Q: The target is a DUF1499 domain-containing protein from Candidatus Scalindua sp.

Target sequence: MAINRRLVRSCCGRKNFFFETEKPIRKFQLPILERAGYTAPKNFYVAGIFYVRGHDVIATSSYGTTRISVHCHGADCENKLNEFEKVLEEAINTDKHPDSK

Starting nanobody, numbered sequentially: QVQLVESGGGLVQAGGSLRLSCAASGRTFGIEAMGWFRQAPGKERESVAAIIFTVDVTHYADSVKGRFTISRDNSKNTVYLQMNSLKPEDTAVYYCAAFQRNENNPGGWNSYWGQGTQVTVSS

A model of the two together, with the target as the first chain:
Amino acid sequence: MAINRRLVRSCCGRKNFFFETEKPIRKFQLPILERAGYTAPKNFYVAGIFYVRGHDVIATSSYGTTRISVHCHGADCENKLNEFEKVLEEAINTDKHPDSK
Amino acid sequence: QVQLVESGGGLVQAGGSLRLSCAASGRTFGIEAMGWFRQAPGKERESVAAIIFTVDVTHYADSVKGRFTISRDNSKNTVYLQMNSLKPEDTAVYYCAAFQRNENNPGGWNSYWGQGTQVTVSS
Repeated sequence: MAINRRLVRSCCGRKNFFFETEKPIRKFQLPILERAGYTAPKNFYVAGIFYVRGHDVIATSSYGTTRISVHCHGADCENKLNEFEKVLEEAINTDKHPDSK
Repeated sequence: QVQLVESGGGLVQAGGSLRLSCAASGRTFGIEAMGWFRQAPGKERESVAAIIFTVDVTHYADSVKGRFTISRDNSKNTVYLQMNSLKPEDTAVYYCAAFQRNENNPGGWNSYWGQGTQVTVSS
């Protein structure tokens, strides 16, 4: 599955993107992101807010949507965004627990 | 370590407006987001609106989009919720929350909650 990046705006040396996905990001997928080092406050998860931070990347959206605001700060953002995209693609393509019926 | 004080609740007729304020004090360094949550009697607490300071992004519950606006005063650790076109179903206790990066564990988070302010919308 492909993720489309759209550059939205740069200000003060950082770049903002929308990552548009074919499947919505959902709550049960958060552990995949957390194992890759993108952490979230628990209360945002309960409130339906997708927000993760790690490796100079911040990504935020509402769970159940297909557009994610993605921001990178620091050096080497091309590689950091590529790595985040790989993990995000893994997460959104994980539809069920391995033992699902 | 962080104290949140809400104000601005009250009784209002349907169609009316209220503005809630939430002031954060204490050890406020590292607060990355603040938001408003509400809980009606017999219901679970739900998110209303949030502002993510690090990326200047706002989120709203679908039920309040177009009617409620969250904003921030950057010179103070204060957020506001402007509530317009109020409906009886908006009646709830409104809680402010703040979400802070844990300095001792960068992957960890602290959360803080106010005591809540009652909003009652009469028909």

A: All structures and outcomes here are computed predictions, with no experimental measurement behind them.

Q: What does H59E+R101D do to the binder?

A: It comes out behind in the prediction. Binder His59 lies against target Ile49 and Ser61 and hydrogen-bonds to Thr60, while binder Arg101 sits near the like-charged target Arg53. The new design cannot be placed reliably, so neither change can be singled out.

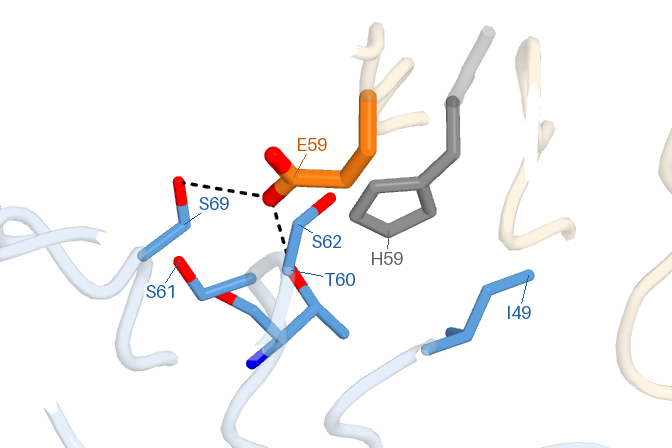
H59E near target Ile49, Thr60 and Ser61, with the old side chain gray, the new one orange and target residues blue. The close-ups each come from a single predicted structure, whose polar contacts are dashed; the text goes by what most predictions agree on, which may be fewer bonds.

Q: What about S111P?

A: The predicted effect is neutral. Binder Ser111 hydrogen-bonds to target Asn43, which proline only grazes. The pose shifts and binder Trp109 gains contact with target Phe44, perhaps compensating. The start remains the running best.

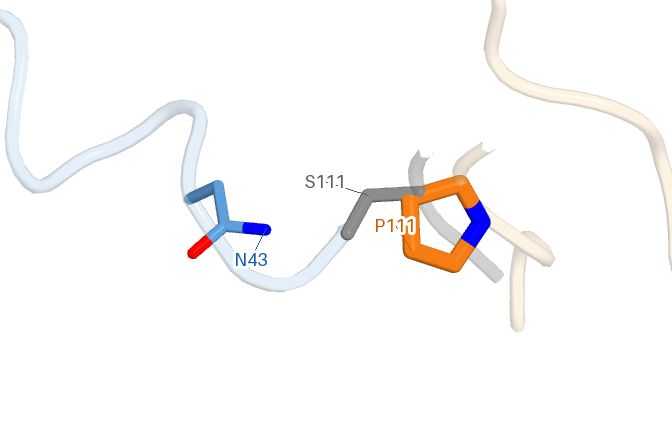
S111P beside target Asn43.

Q: And V55I?

A: It comes out level and is not kept. Isoleucine retains valine's contacts with target Ile58 and His71 and adds Thr60, to no evident benefit.

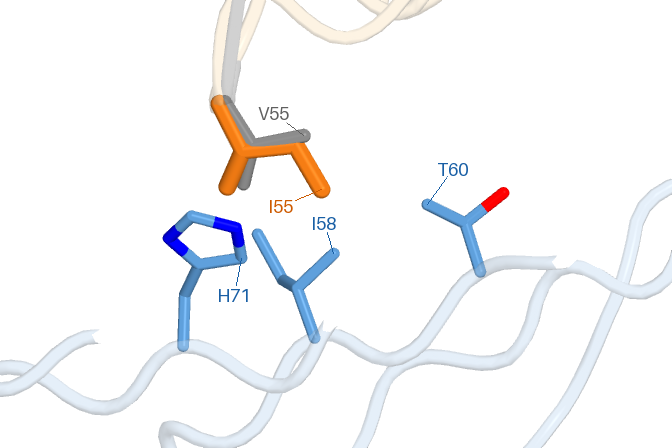
V55I with target Ile58, Thr60 and His71.

Q: How does V55T+F99Y fare?

A: The predicted effect is negative. Each change adds a hydroxyl to a nonpolar side chain, one facing target Ile58 and His71, the other Asn43 and Phe44. Burying polar groups may be costly, but there is no dependable pose to confirm it.

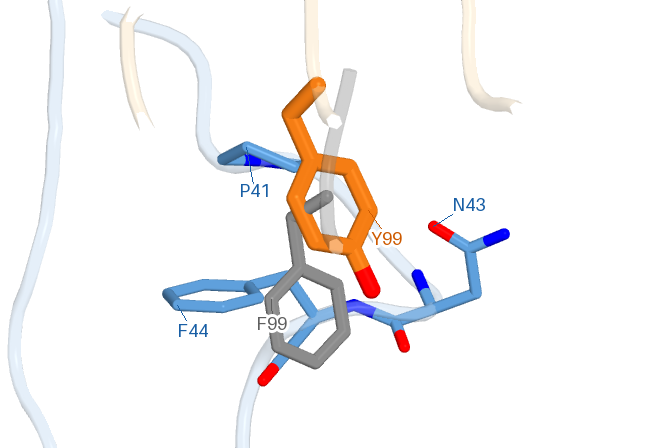
F99Y with target Pro41, Asn43 and Phe44.

Q: What happens with T54I+V55L?

A: This design comes out far ahead in the prediction and becomes the running best. Binder position 54 trades a hydrogen bond to target Tyr51 for packing against Ile58 and His71. Binder Leu55 keeps valine's contacts and also reaches target Asn16, Ser69 and Val70. Broader nonpolar coverage of these strands probably helps, though the two contributions cannot be separated.

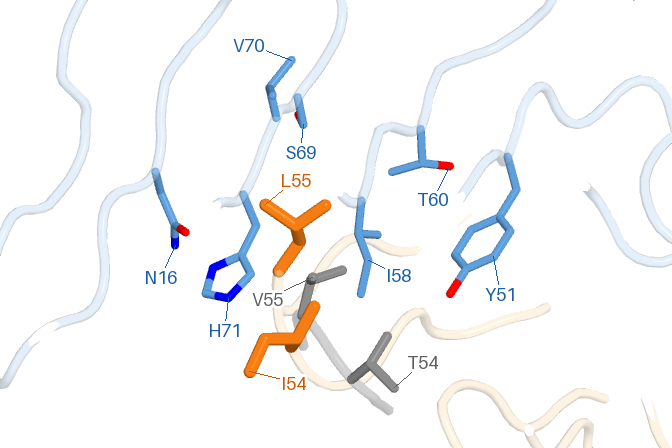
T54I+V55L among target Asn16, Tyr51, Ile58, Ser69, Val70 and His71.

Q: What does R101Q do?

A: The prediction is about even, so Arg101 stays in the binder. Glutamine still rests against target Arg53 and replaces the like-charge pairing with a hydrogen bond. That looks favorable, and the contacts do not explain the absence of a gain.

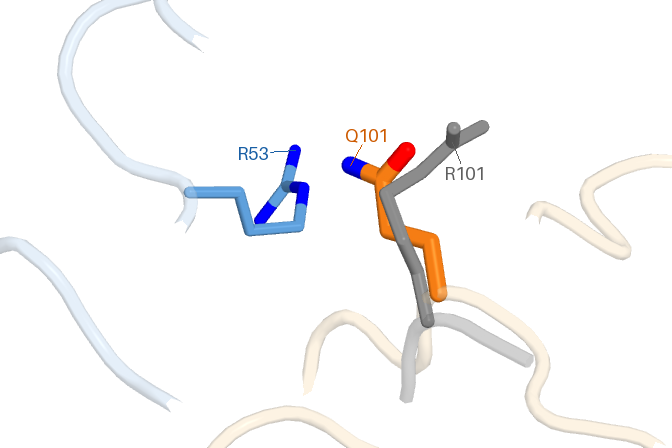
R101Q beside target Arg53.

Q: And I52T+V57L?

A: It falls far behind in the prediction. Binder Ile52 touches target Phe44, Tyr51 and Thr60, whereas the smaller, polar threonine reaches only Tyr51. Binder position 57 still meets target Thr60, but the binder's Leu55 loses target Ile58, Ser69 and His71. Together the changes seem to unseat the CDR2 loop.

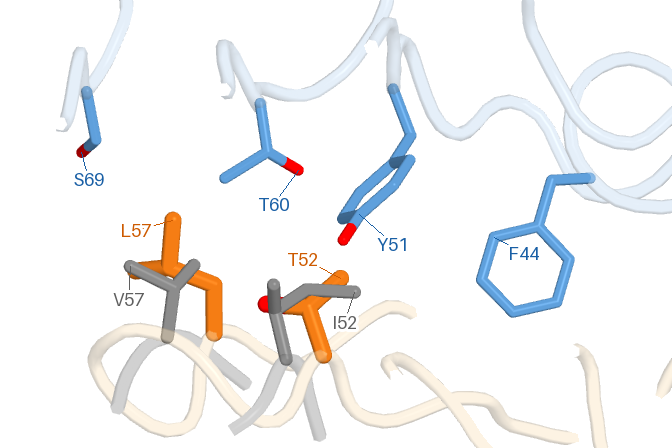
I52T+V57L with target Phe44, Tyr51, Thr60 and Ser69.

Q: How about E32D+G107R?

A: The predicted effect is positive, and both changes carry forward. The shorter binder Asp32 keeps the hydrogen bond to target Tyr51 and the salt bridge to Arg53, and now also packs against Tyr51. Binder Gly107 hydrogen-bonds through its backbone to target Thr39; arginine instead leans on Thr39 and bonds to the backbone of target Glu34. Binder Trp109 also gains packing with target Thr39. Either change could be responsible.

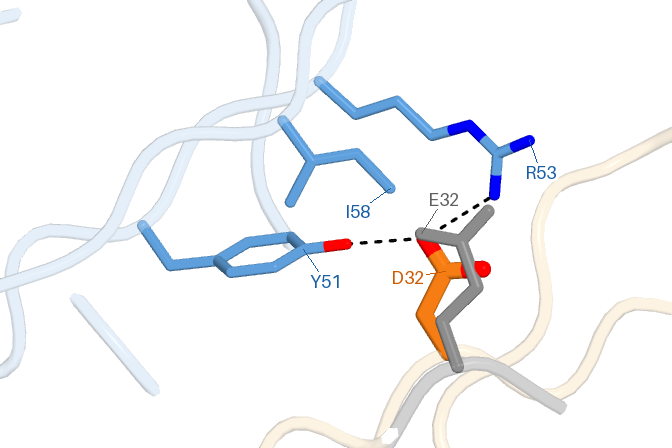
E32D with target Tyr51, Arg53 and Ile58.

Q: What comes of W109I+S111Y?

A: The predicted effect is strongly negative. Binder Trp109 spans target Thr39, Ala40, Pro41, Tyr51 and Arg53, with a hydrogen bond to Thr39, while isoleucine retains only Pro41 and Arg53. Binder Tyr111 settles against target Asn43, and contacts elsewhere rearrange. Losing the broad indole ring is a plausible cause, though it is not isolated.

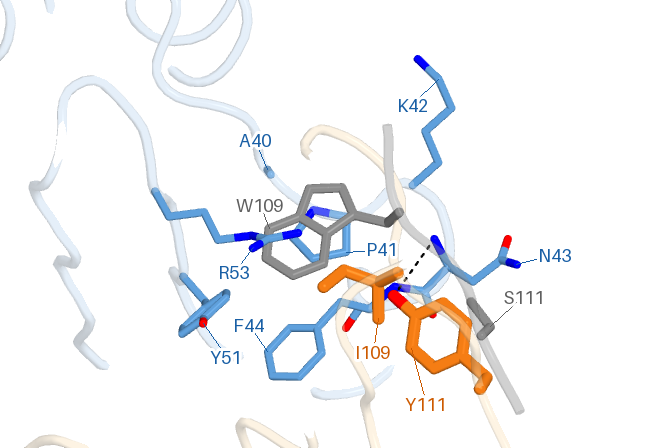
W109I+S111Y with target Ala40, Pro41, Asn43, Tyr51 and Arg53.

Q: And D32E+Q100E?

A: It comes out far behind in the prediction. Binder Glu32 keeps its hydrogen bond and salt bridge but stops packing against target Tyr51 and Arg53. Binder Phe37 and Leu55 lose target Asn43 and Ile58, respectively. Binder position 100 has no lasting target contact either way, yet its new charge might matter indirectly.

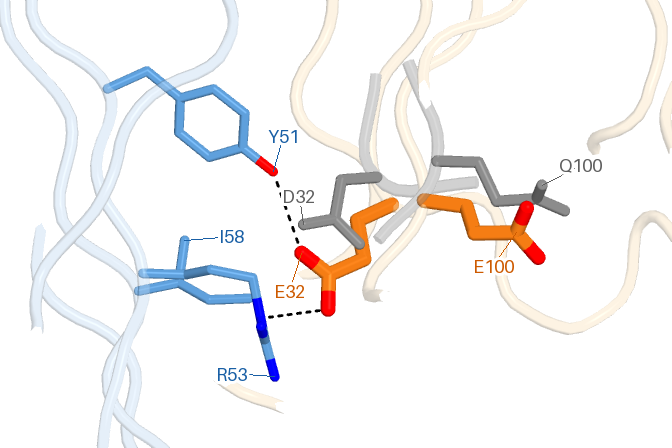
D32E+Q100E with target Tyr51, Arg53 and Ile58.

Q: What does L55Q do?

A: Its predicted effect is large and negative. Leucine nestles among target Asn16, Ile58, Ser69, Val70 and His71, whereas glutamine leaves the binder without a convincing placement. This lone change suggests that the site needs a nonpolar side chain.

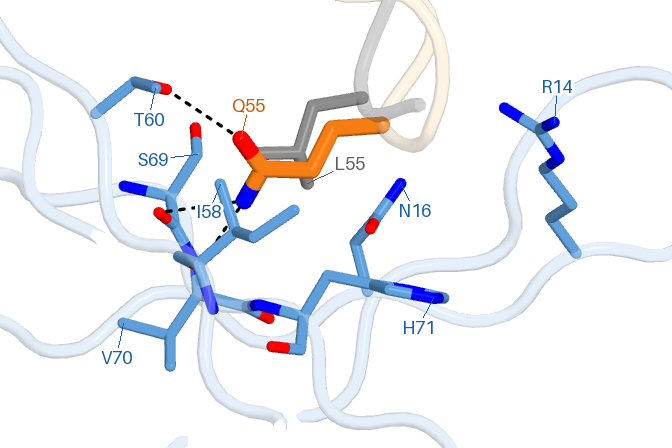
L55Q among target Asn16, Ile58, Ser69, Val70 and His71.

Q: How does F99H compare?

A: It comes out behind in the prediction. Histidine keeps target Asn43 and Phe44 but loses Pro41. Binder Asp32 also loses its salt bridge to target Arg53, which gains hydrogen bonds to the backbones of binder Pro106 and Gly108. The smaller, more polar ring may fill this site less well.

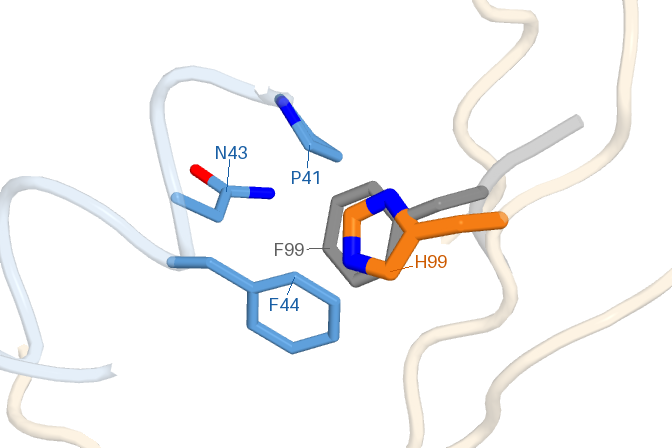
F99H with target Pro41, Asn43 and Phe44.

Q: What about R101L?

A: The design comes out ahead in the prediction and is the new running best. Leucine packs against target Arg53 without the charge repulsion, although binder Arg107 gives up its bond to target Glu34 and its packing with Thr39. Since glutamine also removes the charge without a gain, albeit in an earlier design, leucine's nonpolar character probably matters too.

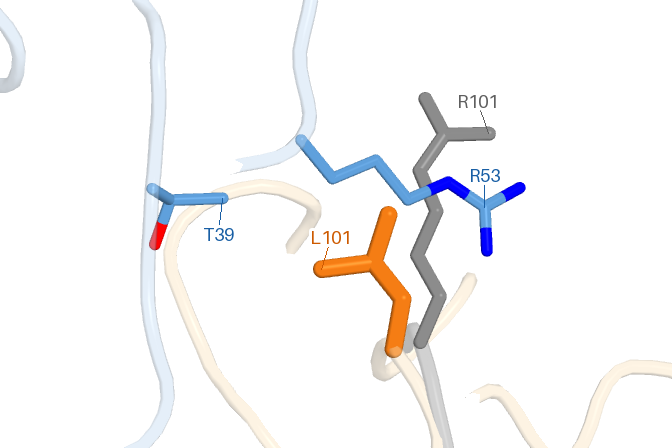
R101L with target Thr39 and Arg53.

Q: And F29S+N104R?

A: Here the predicted effect is negative. Neither position touches the target consistently, before or after, and binder Arg107 regains its bond to target Glu34 and packing with Thr39. The contacts do not account for this result.

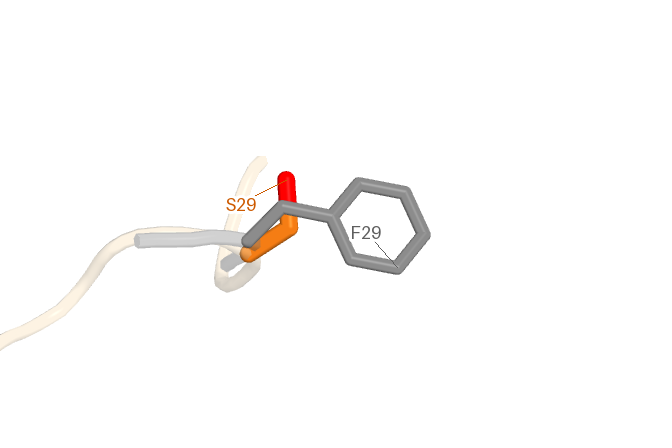
F29S, with no target residue near enough to draw.

Q: What happens with I31T+S111D?

A: The prediction is essentially unchanged, and the running best stays. Binder position 31 makes no stable target contact, and position 111 only brushes target Asn43 with either residue. Binder Ala50 gains target Phe44 while binder Phe99 loses target Pro41, possibly an even trade.

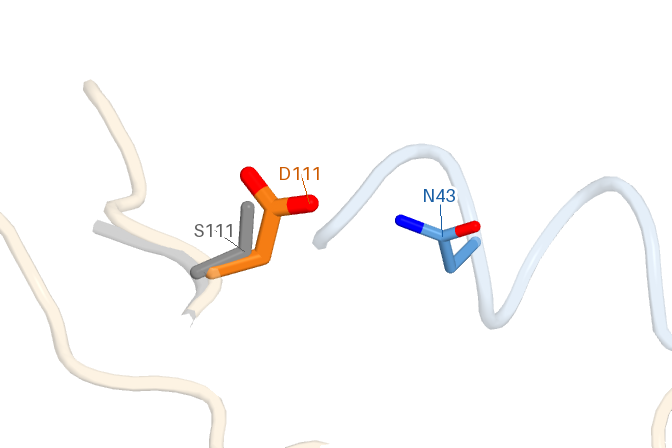
S111D beside target Asn43.

Q: How does A50W+L101M fare?

A: It lands behind in the prediction. Tryptophan presses against target Phe44 and Ile49, which alanine hardly reaches, and methionine keeps leucine's contact with target Arg53. However, binder Phe99 loses target Pro41, and binder Trp109 loses target Thr39. The added bulk may displace CDR3, but methionine could also contribute.

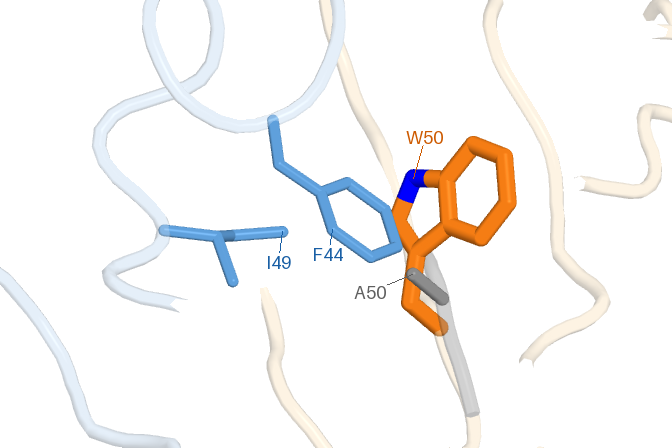
A50W with target Phe44 and Ile49.

Q: Which design is best overall?

A: The one carrying E32D+T54I+V55L+R101L+G107R, which comes out far ahead of the start and has a confidently predicted interface.

Its sequence: QVQLVESGGGLVQAGGSLRLSCAASGRTFGIDAMGWFRQAPGKERESVAAIIFILDVTHYADSVKGRFTISRDNSKNTVYLQMNSLKPEDTAVYYCAAFQLNENNPRGWNSYWGQGTQVTVSS

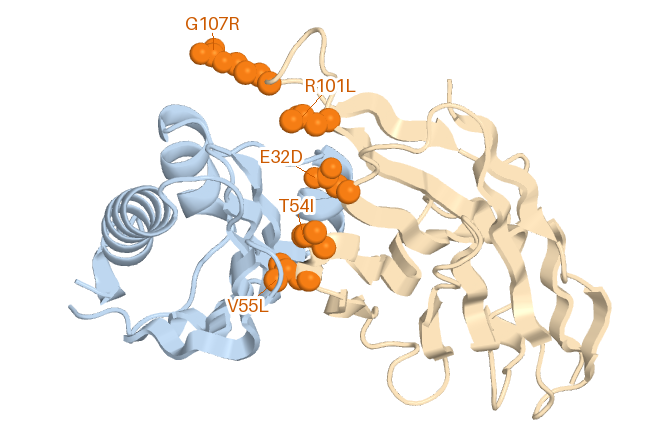
The whole final complex, with the target pale blue, the binder pale orange and side chains that differ from the start as orange spheres.

Q: So what does this target want from a binder?

A: The predictions favor a nonpolar CDR2 face. Binder Ile52 meets target Phe44, Tyr51 and Thr60, while binder Ile54 and Leu55 cover the strands around target Ile58 and His71. Alongside them, binder His59 hydrogen-bonds to target Thr60, and in CDR1 the short, acidic Asp32 engages target Tyr51 and Arg53.

In CDR3, they favor aromatic rings at 99, against target Pro41, Asn43 and Phe44, and at 109, bridging the target's Thr39 loop to Tyr51 and Arg53. They also favor leucine at 101 beside target Arg53.

They most directly disfavor glutamine at binder position 55 and histidine at 99. Paired changes also caution against shrinking 52 or 109, enlarging 50, or making 59 and 101 acidic. An extra contact or hydrogen bond alone does not ensure a predicted gain.